# Reading an antibody interface on a cupin-domain target

## The starting design and how it sits

The target is a cupin type-2 domain-containing protein from an unclassified member of the Acidobacteriota. The binder is an antibody Fv, a VH and a VL domain. Every structure here is a computed model, and each verdict on binding comes from scoring the interface in such a model; nothing was measured. Residues are numbered sequentially along each chain.

Target sequence: MMLLMRIDRWDVRRDGPLSEAALQRKLQALGYQVTARTYSSGSASPTCTDSKERIEAVVHGLVKVSIDGEAAILTAGDVVYVPRGAVRRVEVVGTNSAHCLEAVYQTDEDEVA

Starting design: VH: QVQLVQSGAEVKKPGSSVKVSCKASGGFFFHQRISWVRQAPGQGLEWMGWIRMVNGRANYAQKFQGRVIITADESSNTAYMELNSLKSEDTAVYYCAKIHFYLPDQSKSNSIYVFDIWGQGTMVTVSS VL: DIVLTQTPLSLPVSLGDQASISCRSSQSLVLSDGSDGLHWYLQKPGQSPKLLIYKASNRESGVPDRFSGSGSGTDFTLKISRVEAEDLGVYFCSQGRSRKWFTFGAGTKLELK

Here is the predicted structure of the unmutated complex.
Amino acid sequence: MMLLMRIDRWDVRRDGPLSEAALQRKLQALGYQVTARTYSSGSASPTCTDSKERIEAVVHGLVKVSIDGEAAILTAGDVVYVPRGAVRRVEVVGTNSAHCLEAVYQTDEDEVA
Amino acid sequence: QVQLVQSGAEVKKPGSSVKVSCKASGGFFFHQRISWVRQAPGQGLEWMGWIRMVNGRANYAQKFQGRVIITADESSNTAYMELNSLKSEDTAVYYCAKIHFYLPDQSKSNSIYVFDIWGQGTMVTVSS
Amino acid sequence: DIVLTQTPLSLPVSLGDQASISCRSSQSLVLSDGSDGLHWYLQKPGQSPKLLIYKASNRESGVPDRFSGSGSGTDFTLKISRVEAEDLGVYFCSQGRSRKWFTFGAGTKLELK
Repeated sequence: MMLLMRIDRWDVRRDGPLSEAALQRKLQALGYQVTARTYSSGSASPTCTDSKERIEAVVHGLVKVSIDGEAAILTAGDVVYVPRGAVRRVEVVGTNSAHCLEAVYQTDEDEVA
Repeated sequence: QVQLVQSGAEVKKPGSSVKVSCKASGGFFFHQRISWVRQAPGQGLEWMGWIRMVNGRANYAQKFQGRVIITADESSNTAYMELNSLKSEDTAVYYCAKIHFYLPDQSKSNSIYVFDIWGQGTMVTVSS
Repeated sequence: DIVLTQTPLSLPVSLGDQASISCRSSQSLVLSDGSDGLHWYLQKPGQSPKLLIYKASNRESGVPDRFSGSGSGTDFTLKISRVEAEDLGVYFCSQGRSRKWFTFGAGTKLELK
């Protein structure tokens, strides 16, 4: 089974005006610890995996996000889920920098009922 | 804003099962954690379990372990709660509720869960 | 399990009265940042519960300032400075940590005399 990229898009009528603070609050309310990251034009993250689930979210700019061999172009207000252990890479597209929020799921999947 | 709409009331016989649905709208749903809480007539609230929509992983209150199954259908943005081997004491209103986290810092003790959005409730009556 | 004990179970009032509802926890609810993980919900007649107060004293958005929460550790109080008709219903205290423990008090019914 091929994992489909799970992308959610900010909708101003639903979510209100887009801002870094608003996007951060939304992700925090979902249980994520959020940090900001700015990518210089022409840069890319290392290809990596993580033991924790993540979200990559775009505040402004244009990035290509690759997850386990699938890729999508994201722009302001786009949010993509990165499963635990997935192979991930983020690349800036075009000539401008990109400002992103990187969210790490911080809780309790390690707790077994 | 997220809205949760539940399936309609059900009348069941002892020993049978019930499956209640909870359909979410309003976006970002597959990131959500959905809890199930029940309320017997004239009684308080009792937490049954939760599911993370995105990965289908469920956790159950110990009282319900082995009798309740919580599942999710991401394509329809719907969570389900199935309760098996029904008894008359399972007569209750069953609510789904969305979890909201208050995580102001990184401390493991600061993870706070509240139920900020609730479905309208589903009455399940178990009678002979 | 953490047990939450509410008193009184029934609180008859006249409109305009002050009301005070107590919640006692069997264990301390103090978090590492010094705040308390005790929350209040109101269930109006015929409706589902709604979040009123979180972390002992913080009003949820849209909650009138006549509602106030106080207390710490094991003893918590919800106060209504002037009861209005829309405040009638059942009040529940609750606690919920990222672990598998969500518990509720038995409820306090605020009703007209």

In the starting model, VH makes all the steady contacts. In CDR-H1, VH Phe28 lies against target Asp8, Trp10, Arg14, Lys26 and Val79, and His31 covers Leu30, Ile55 and Tyr81. VH Arg33 forms a hydrogen bond to target Tyr105 and a salt bridge with Asp108. In CDR-H2, VH Arg52 forms a salt bridge with target Glu53. In CDR-H3, VH Phe101 rests on target Ala29, Leu30 and Gly31. This is the first working design.

## CDR-H2, CDR-H3 and position 33

Binding to the target under p.Asn55Glu + p.Phe101Tyr, both in VH, is predicted to be preserved, and the working design stays as it was. VH Asn55 hydrogen-bonds target Glu53, whereas Glu55 sets a like charge beside it. Tyr101 keeps the packing of Phe101 and its backbone hydrogen bond to target Ala29, and adds a hydrogen bond to Tyr105. A small loss and a small gain may offset each other, but the pair is not separated.

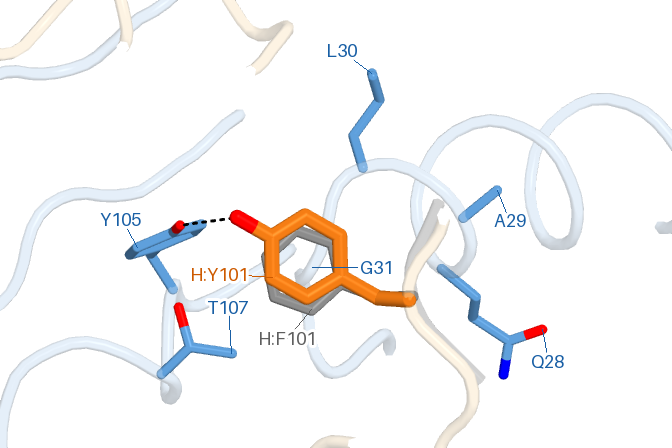
VH p.Phe101Tyr, with the old side chain in gray, the new one in orange and target residues, including Ala29, Leu30, Gly31 and Tyr105, in blue. These views use one predicted model apiece and draw its polar contacts as dashes; the text goes by what most predictions agree on, which may be fewer bonds.

Incorporating p.Phe30Glu + p.Arg33Lys + p.Tyr113Asp in VH is predicted to reduce affinity greatly, so this mutant is set aside. Before the change, VH Phe30 packs on target Arg6, Ile7 and Asp8, Arg33 engages Tyr105 and Asp108, and Tyr113 hydrogen-bonds Asp108. The mutant's model settles on no reliable placement, so its new contacts cannot be read. Asp113 would bring negative charge towards an acidic patch, a possible contributor among three changes.

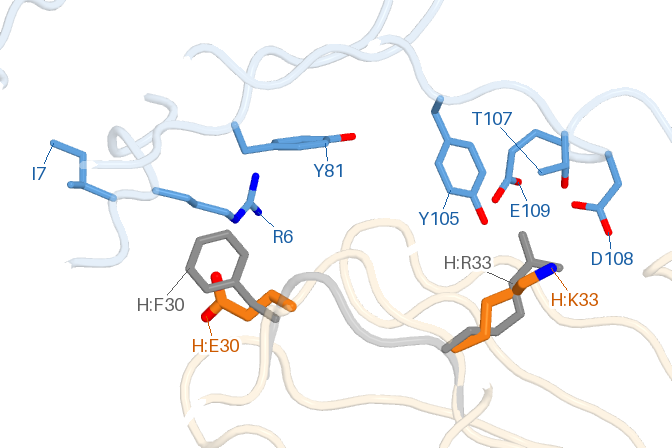
VH p.Phe30Glu and p.Arg33Lys, with the mutant laid onto the earlier design's pose, near target Arg6, Ile7, Tyr105 and Asp108.

As a result of p.Arg33Gly in VH, affinity toward the target is predicted to be lost by a wide margin, and the working design is kept. Arg33 supplies the hydrogen bond to target Tyr105 and the salt bridge with Asp108. Glycine has no side chain to replace either, which probably matters here because this is the only change. Again, the modelled pose is too uncertain to interpret.

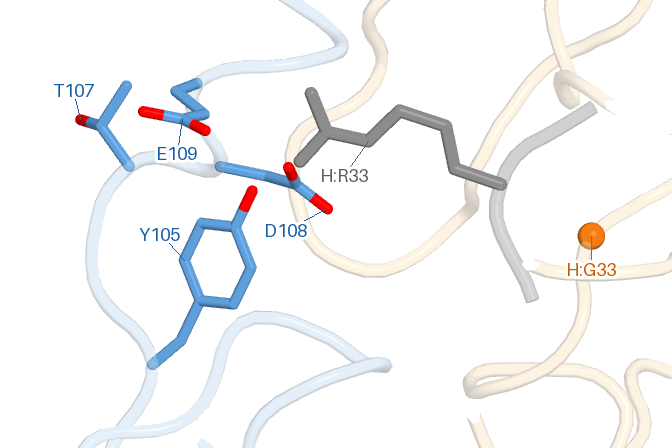
VH p.Arg33Gly, near target Tyr105, Thr107, Asp108 and Glu109.

## The loop edges

VH p.Asn110Pro leaves the binder, by prediction, an equally good binder, and it is not carried forward. Neither Asn110 nor Pro110 holds a steady contact with the target. The one difference is a backbone hydrogen bond from VH Val54 to target Arg6. A residue facing away from the target probably has little direct influence on binding.

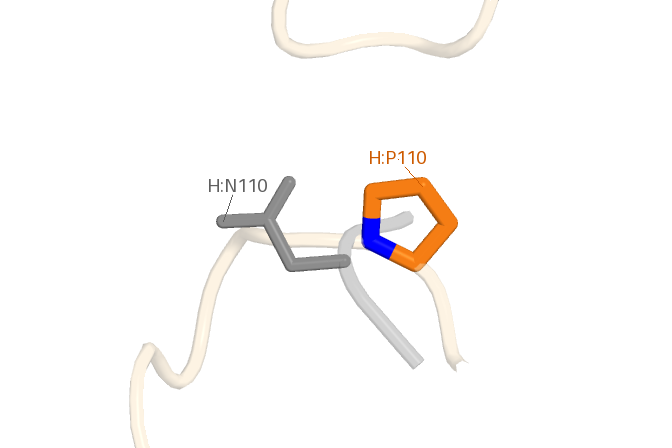
VH p.Asn110Pro, with no target residue close enough to be drawn.

Binding to the target under p.Asn59Asp in VH + p.Lys100Gln in VL is expected to be preserved, and the working design does not change. VH Asn59 only grazes target Glu111, Val112 and Ala113, and Asp59 has no lasting contact. VL residue 100 has none before or after. With so little contact to lose, a neutral result is plausible.

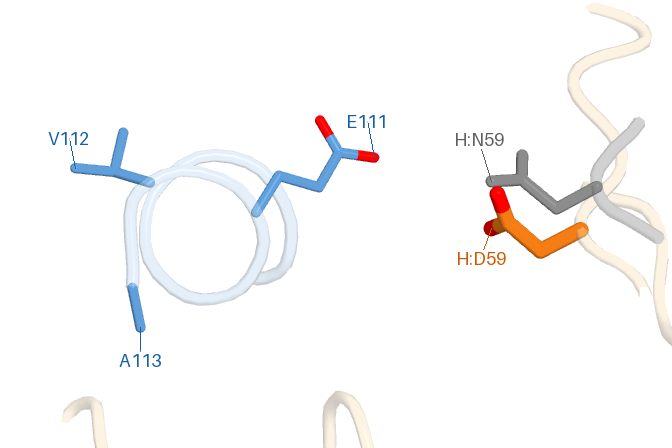
VH p.Asn59Asp, near target Glu111, Val112 and Ala113.

## CDR-H1 against the target's helical face

Incorporating p.Phe28Trp + p.Lys108Gly in VH is predicted to boost affinity, and this mutant becomes the working design. Trp28 still packs on target Asp8, Lys26 and Val79. It reaches Leu23 and Leu30 as well, while giving up Trp10, Arg14 and the backbone hydrogen bond to Asp8. VH Lys108 has no steady contact, and Gly108 merely brushes Gln33 and Gln106. The larger aromatic surface of tryptophan may help, though the two substitutions are not tested apart.

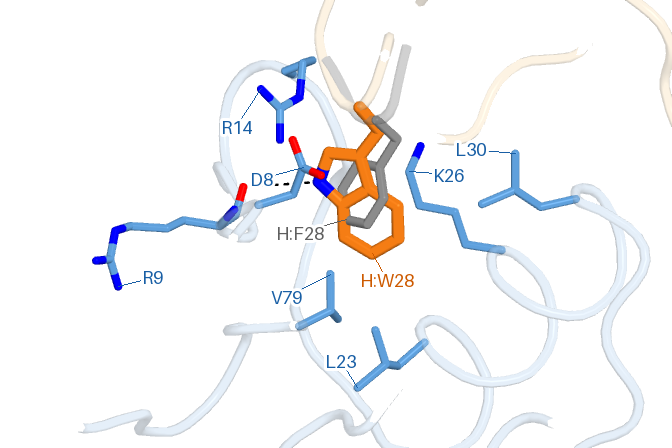
VH p.Phe28Trp, near target Asp8, Leu23, Lys26, Leu30 and Val79.

As a result of p.Trp28Tyr + p.His100Trp + p.Tyr113Asn in VH, affinity toward the target is predicted to be lost, and heavily; the mutant is dropped. In the working design, Trp28 has the broad contacts just described, His100 packs on target Ala29, and Tyr113 hydrogen-bonds and packs on Glu109. No dependable pose emerges for the mutant. Tyrosine offers less surface than tryptophan, and asparagine lacks a ring, but the fault cannot be assigned to one position.

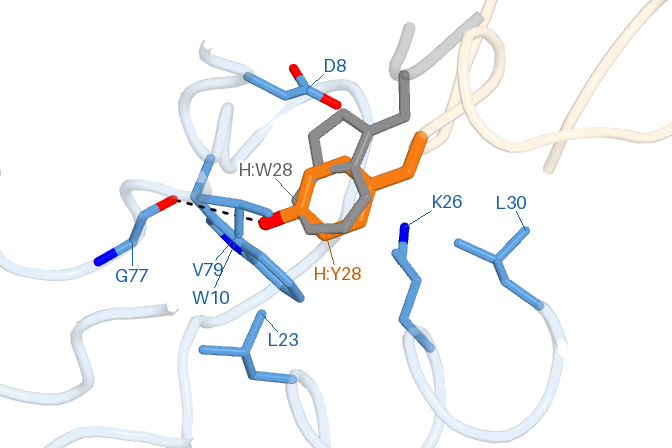
VH p.Trp28Tyr, near target Asp8, Trp10, Leu23, Lys26, Leu30 and Val79.

VH p.His31Leu + p.Gln32Phe, with VL p.Gly96Thr, leaves the binder a stronger binder in the predictions, and the mutant becomes the working design. Leu31 retains the packing of His31 on target Leu30, Ile55 and Tyr81 but loses its hydrogen bond to Asp8. Phe32 settles firmly on Leu30, which Gln32 only skims. VL residue 96 touches nothing steadily in either version. Greasier side chains plausibly suit this nonpolar patch, though the three changes come as a set.

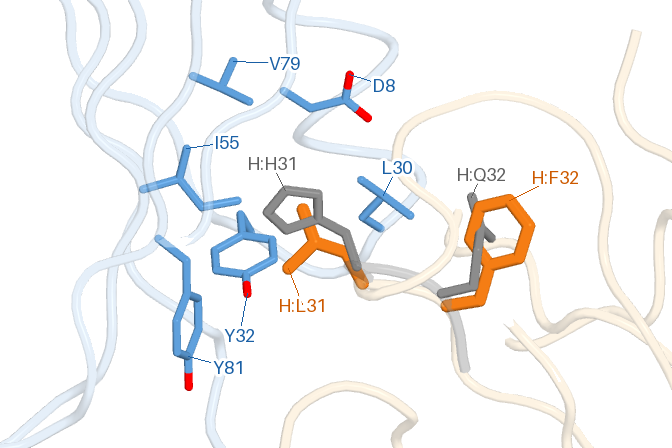
VH p.His31Leu and p.Gln32Phe, near target Asp8, Leu30, Ile55 and Tyr81.

Binding to the target under p.Trp28Gln + p.Leu31Val in VH is predicted to be severely impaired, so the working design stands. Trp28 spreads over target Asp8, Leu23, Lys26, Leu27, Leu30 and Val79; Gln28 only skims Ile7, Asp8 and Arg14. Val31 keeps Leu30 but loses Ile55 and Tyr81. Both new side chains are smaller, which probably leaves the nonpolar surface poorly covered.

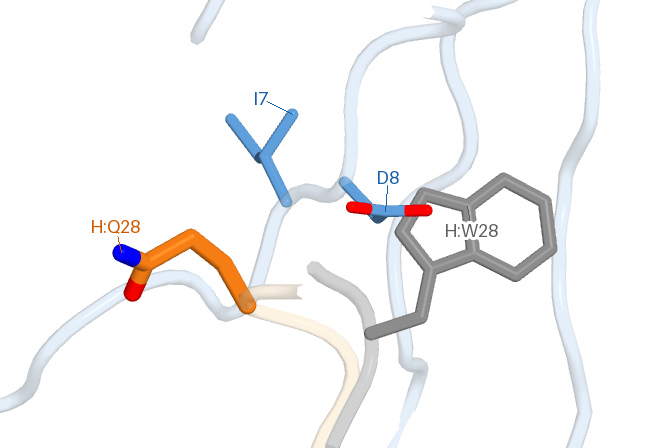
VH p.Trp28Gln, with the old binder laid onto the new pose, near target Ile7 and Asp8.

## The arginines of CDR-H1 and CDR-H2

Incorporating p.Arg33Leu + p.Arg52Leu in VH is predicted to reduce affinity, and the mutant is not kept. In the working design, Arg33 hydrogen-bonds target Tyr105 but no longer pairs with Asp108. Arg52 hydrogen-bonds Tyr32 and Tyr105 and forms a salt bridge with Glu53. Leu33 packs on Leu30 and Leu52 on Tyr32 and Tyr105, in a different pose. Leucine cannot replace the charge facing Glu53, a likely cost, although both positions change together.

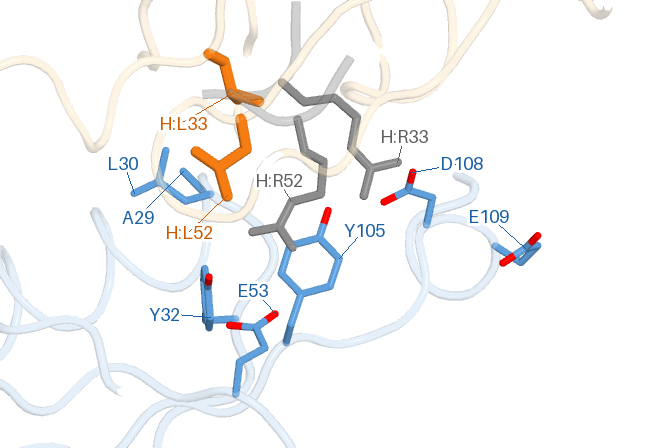
VH p.Arg52Leu and p.Arg33Leu, near target Leu30, Tyr32, Glu53 and Tyr105.

As a result of p.Arg33Tyr + p.Leu103Gln in VH, affinity toward the target is predicted to be lost, and the working design remains. Tyr33 keeps the hydrogen bond to target Tyr105 and packs on it too. Leu103, by contrast, covers Gln28, Gly31 and Tyr32, while Gln103 holds nothing steadily. The pose shifts, and VL Lys100 gains packing on Asp110. The missing nonpolar contact at 103 may contribute, but the pair is not resolved.

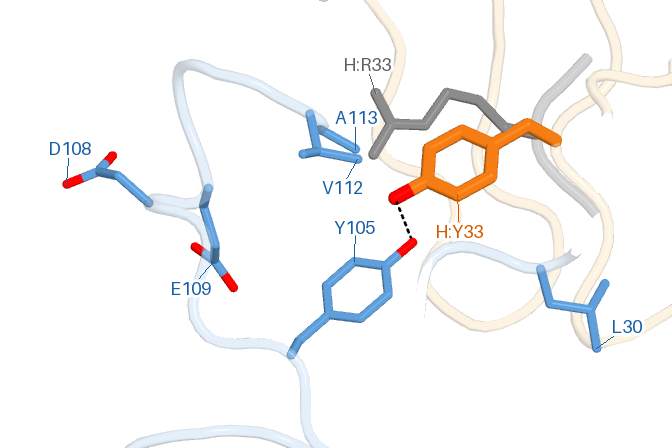
VH p.Arg33Tyr, near target Leu30, Tyr105, Asp108 and Glu109.

## The CDR-H3 contact with the target's helix end

VH p.Leu103Ile + p.Pro104Met leaves the binder an equally good binder, according to the predictions, and the working design is unchanged. Ile103 keeps target Gly31 but loses Gln28 and Tyr32; residue 104 has no steady contact either way. Isoleucine is still nonpolar, which may soften the loss, but the contacts do not fully explain the neutral result.

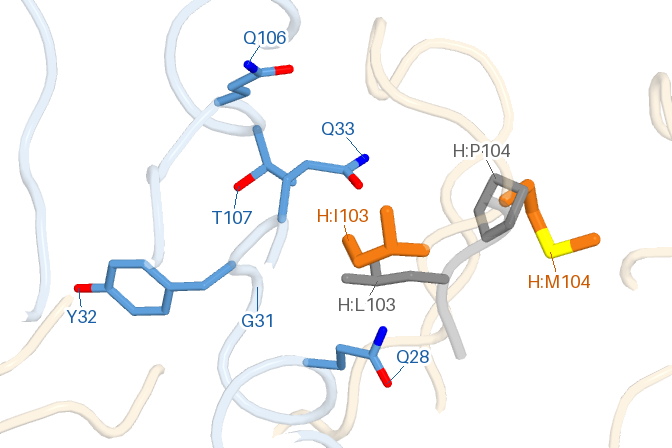
VH p.Leu103Ile and p.Pro104Met, near target Gln28, Gly31, Tyr32 and Gln33.

Binding to the target under p.Phe101Leu + p.Tyr113Phe in VH is predicted to be impaired, and the mutant is discarded. Leu101 keeps the backbone hydrogen bond to target Ala29 and packs on Ala29 and Gly31, but loses Leu30. Tyr113 lightly meets Asp108 and Glu109, while Phe113 has no steady partner. The aromatic ring lost at 101 may matter, but its share is unknown.

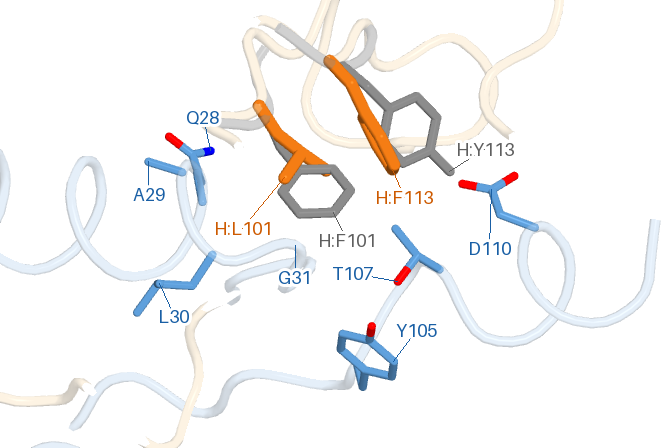
VH p.Phe101Leu and p.Tyr113Phe, near target Ala29, Leu30, Gly31 and Asp110.

Incorporating p.Phe32Ile + p.His100Ser in VH is predicted to reduce affinity, leaving the working design in place. Phe32 packs on target Leu30 and His100 on Ala29; Ile32 and Ser100 only brush the same residues. VH Leu103 also loses Gly31 and Tyr32. Two smaller side chains probably cover the helix end less well.

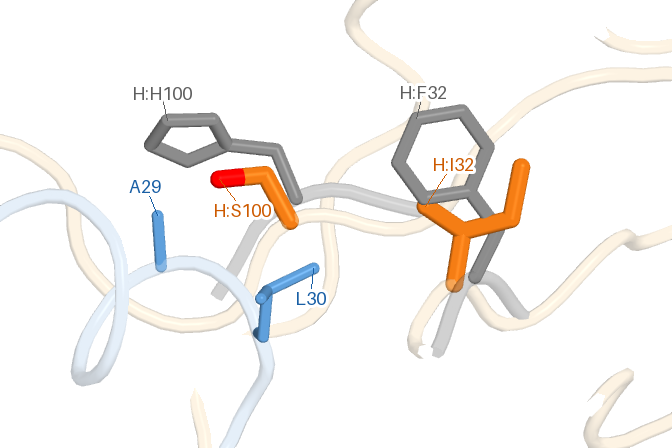
VH p.Phe32Ile and p.His100Ser, near target Ala29 and Leu30.

## CDR-H1 and its neighbours

As a result of p.Gly27Asn + p.Trp28His + p.Val54Tyr in VH, affinity toward the target is predicted to be lost by a large margin, and the mutant is rejected. His28 packs on target Asp8 and Arg14 and hydrogen-bonds Arg14, but abandons Leu23, Lys26, Leu27, Leu30 and Val79. Tyr54 trades packing on Arg6 for Glu53 and Tyr105, residue 27 makes only slight contact throughout, and Arg52 loses its salt bridge with Glu53 as the pose shifts. Histidine's smaller, more polar ring may suit the nonpolar part of this site less well.

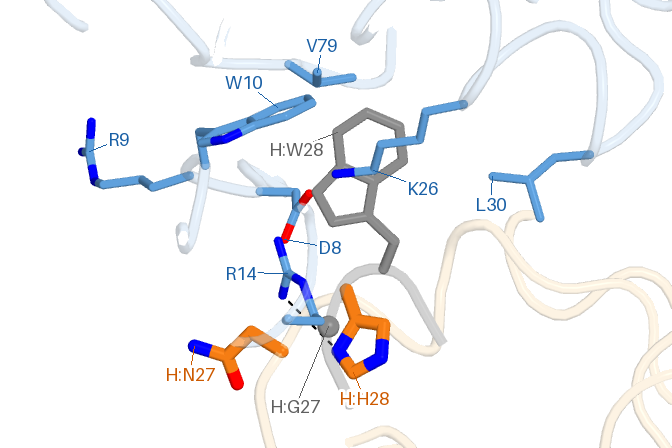
VH p.Trp28His and p.Gly27Asn, near target Asp8, Arg14, Lys26, Leu30 and Val79.

VH p.Arg33Thr leaves the binder a stronger binder by prediction, and this mutant becomes the working design. Arg33 hydrogen-bonds target Tyr105, which Thr33 only grazes. Elsewhere, VH Asn55 hydrogen-bonds Glu53 and Leu103 gains packing on Gln33. These gains may compensate, but the contacts at position 33 itself do not explain the improvement. The damaging glycine was tested in an earlier background, where Arg33 also paired with Asp108.

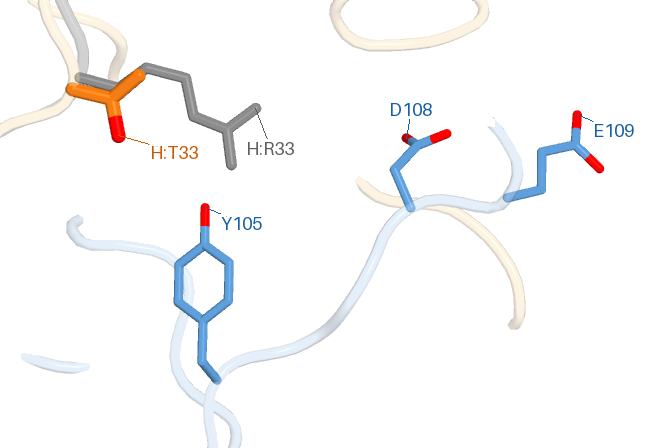
VH p.Arg33Thr, near target Tyr105, Asp108 and Glu109.

Binding to the target under p.Phe32Pro + p.Gly108Ile + p.Tyr113Leu in VH is predicted to be badly impaired, so the working design holds. Pro32 leaves target Leu30 and only brushes Asp8. Ile108 loses Gly108's backbone hydrogen bond to Gln106, and Leu113 swaps a hydrogen bond to Asp108 for packing on Val112 and Ala113. The pose shifts, and Trp28 loses Leu23 and Leu27. Losing the aromatic ring at 32 may contribute, but no single change can be blamed.

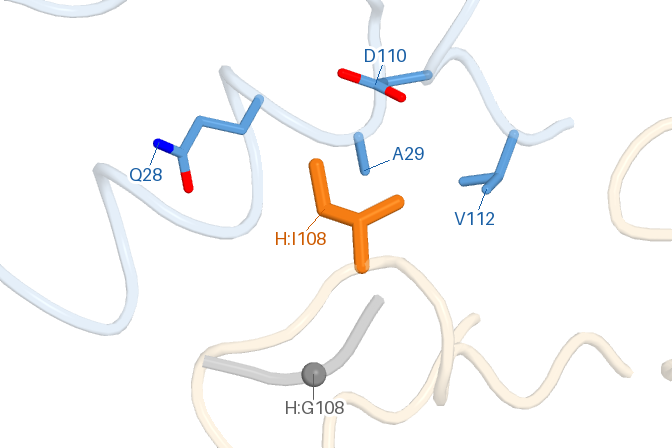
VH p.Gly108Ile, with the old binder laid onto the new pose, near target Gln28, Ala29, Asp110 and Val112.

## The final design and what this target wants from a binder

The best design overall is the p.Arg33Thr mutant, which also carries p.Phe28Trp, p.His31Leu, p.Gln32Phe and p.Lys108Gly in VH and p.Gly96Thr in VL. It is predicted to bind far better than the starting design.

Final design: VH: QVQLVQSGAEVKKPGSSVKVSCKASGGWFFLFTISWVRQAPGQGLEWMGWIRMVNGRANYAQKFQGRVIITADESSNTAYMELNSLKSEDTAVYYCAKIHFYLPDQSGSNSIYVFDIWGQGTMVTVSS VL: DIVLTQTPLSLPVSLGDQASISCRSSQSLVLSDGSDGLHWYLQKPGQSPKLLIYKASNRESGVPDRFSGSGSGTDFTLKISRVEAEDLGVYFCSQTRSRKWFTFGAGTKLELK

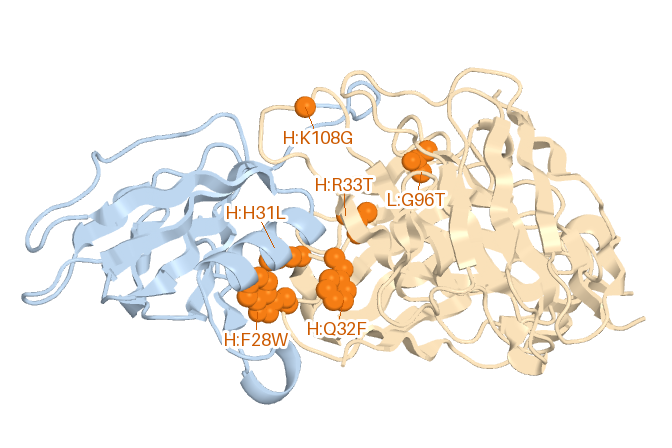
The whole final complex, with the target in pale blue, the binder in pale orange and the side chains that differ from the start as orange spheres.

The predictions favor a large aromatic residue at VH 28, above all tryptophan, lying across target Asp8, Leu23, Lys26, Leu27, Leu30 and Val79. Tyrosine, glutamine and histidine all coincide with large predicted losses there, though always alongside other changes. Next to it, leucine at VH 31 and phenylalanine at VH 32 suit the nonpolar patch around target Leu30 and Ile55. Smaller replacements fare worse, again only in combination.

In CDR-H3, an aromatic residue at VH 101 looks preferable for target Ala29, Leu30 and Gly31: tyrosine is tolerated, while leucine appears in a weaker mutant. VH 103 seems to need a nonpolar side chain, with isoleucine tolerated and glutamine part of a weaker pair. Tyrosine at VH 113 is a sensible choice to keep, since every mutant that replaces it is predicted to be worse, though none tests it alone.

Polar contacts matter at the rim. Arginine at VH 52 matches target Glu53, and in the final model VL Arg99 and Lys100 lie near acidic Asp108 and Asp110. Adding negative charge close to that acidic stretch looks unwise, although a glutamate at VH 55 is tolerated beside Glu53. Position 33 depends on its surroundings: glycine is costly in the starting design, yet threonine is favored later. It is therefore worth testing again whenever its neighbors change.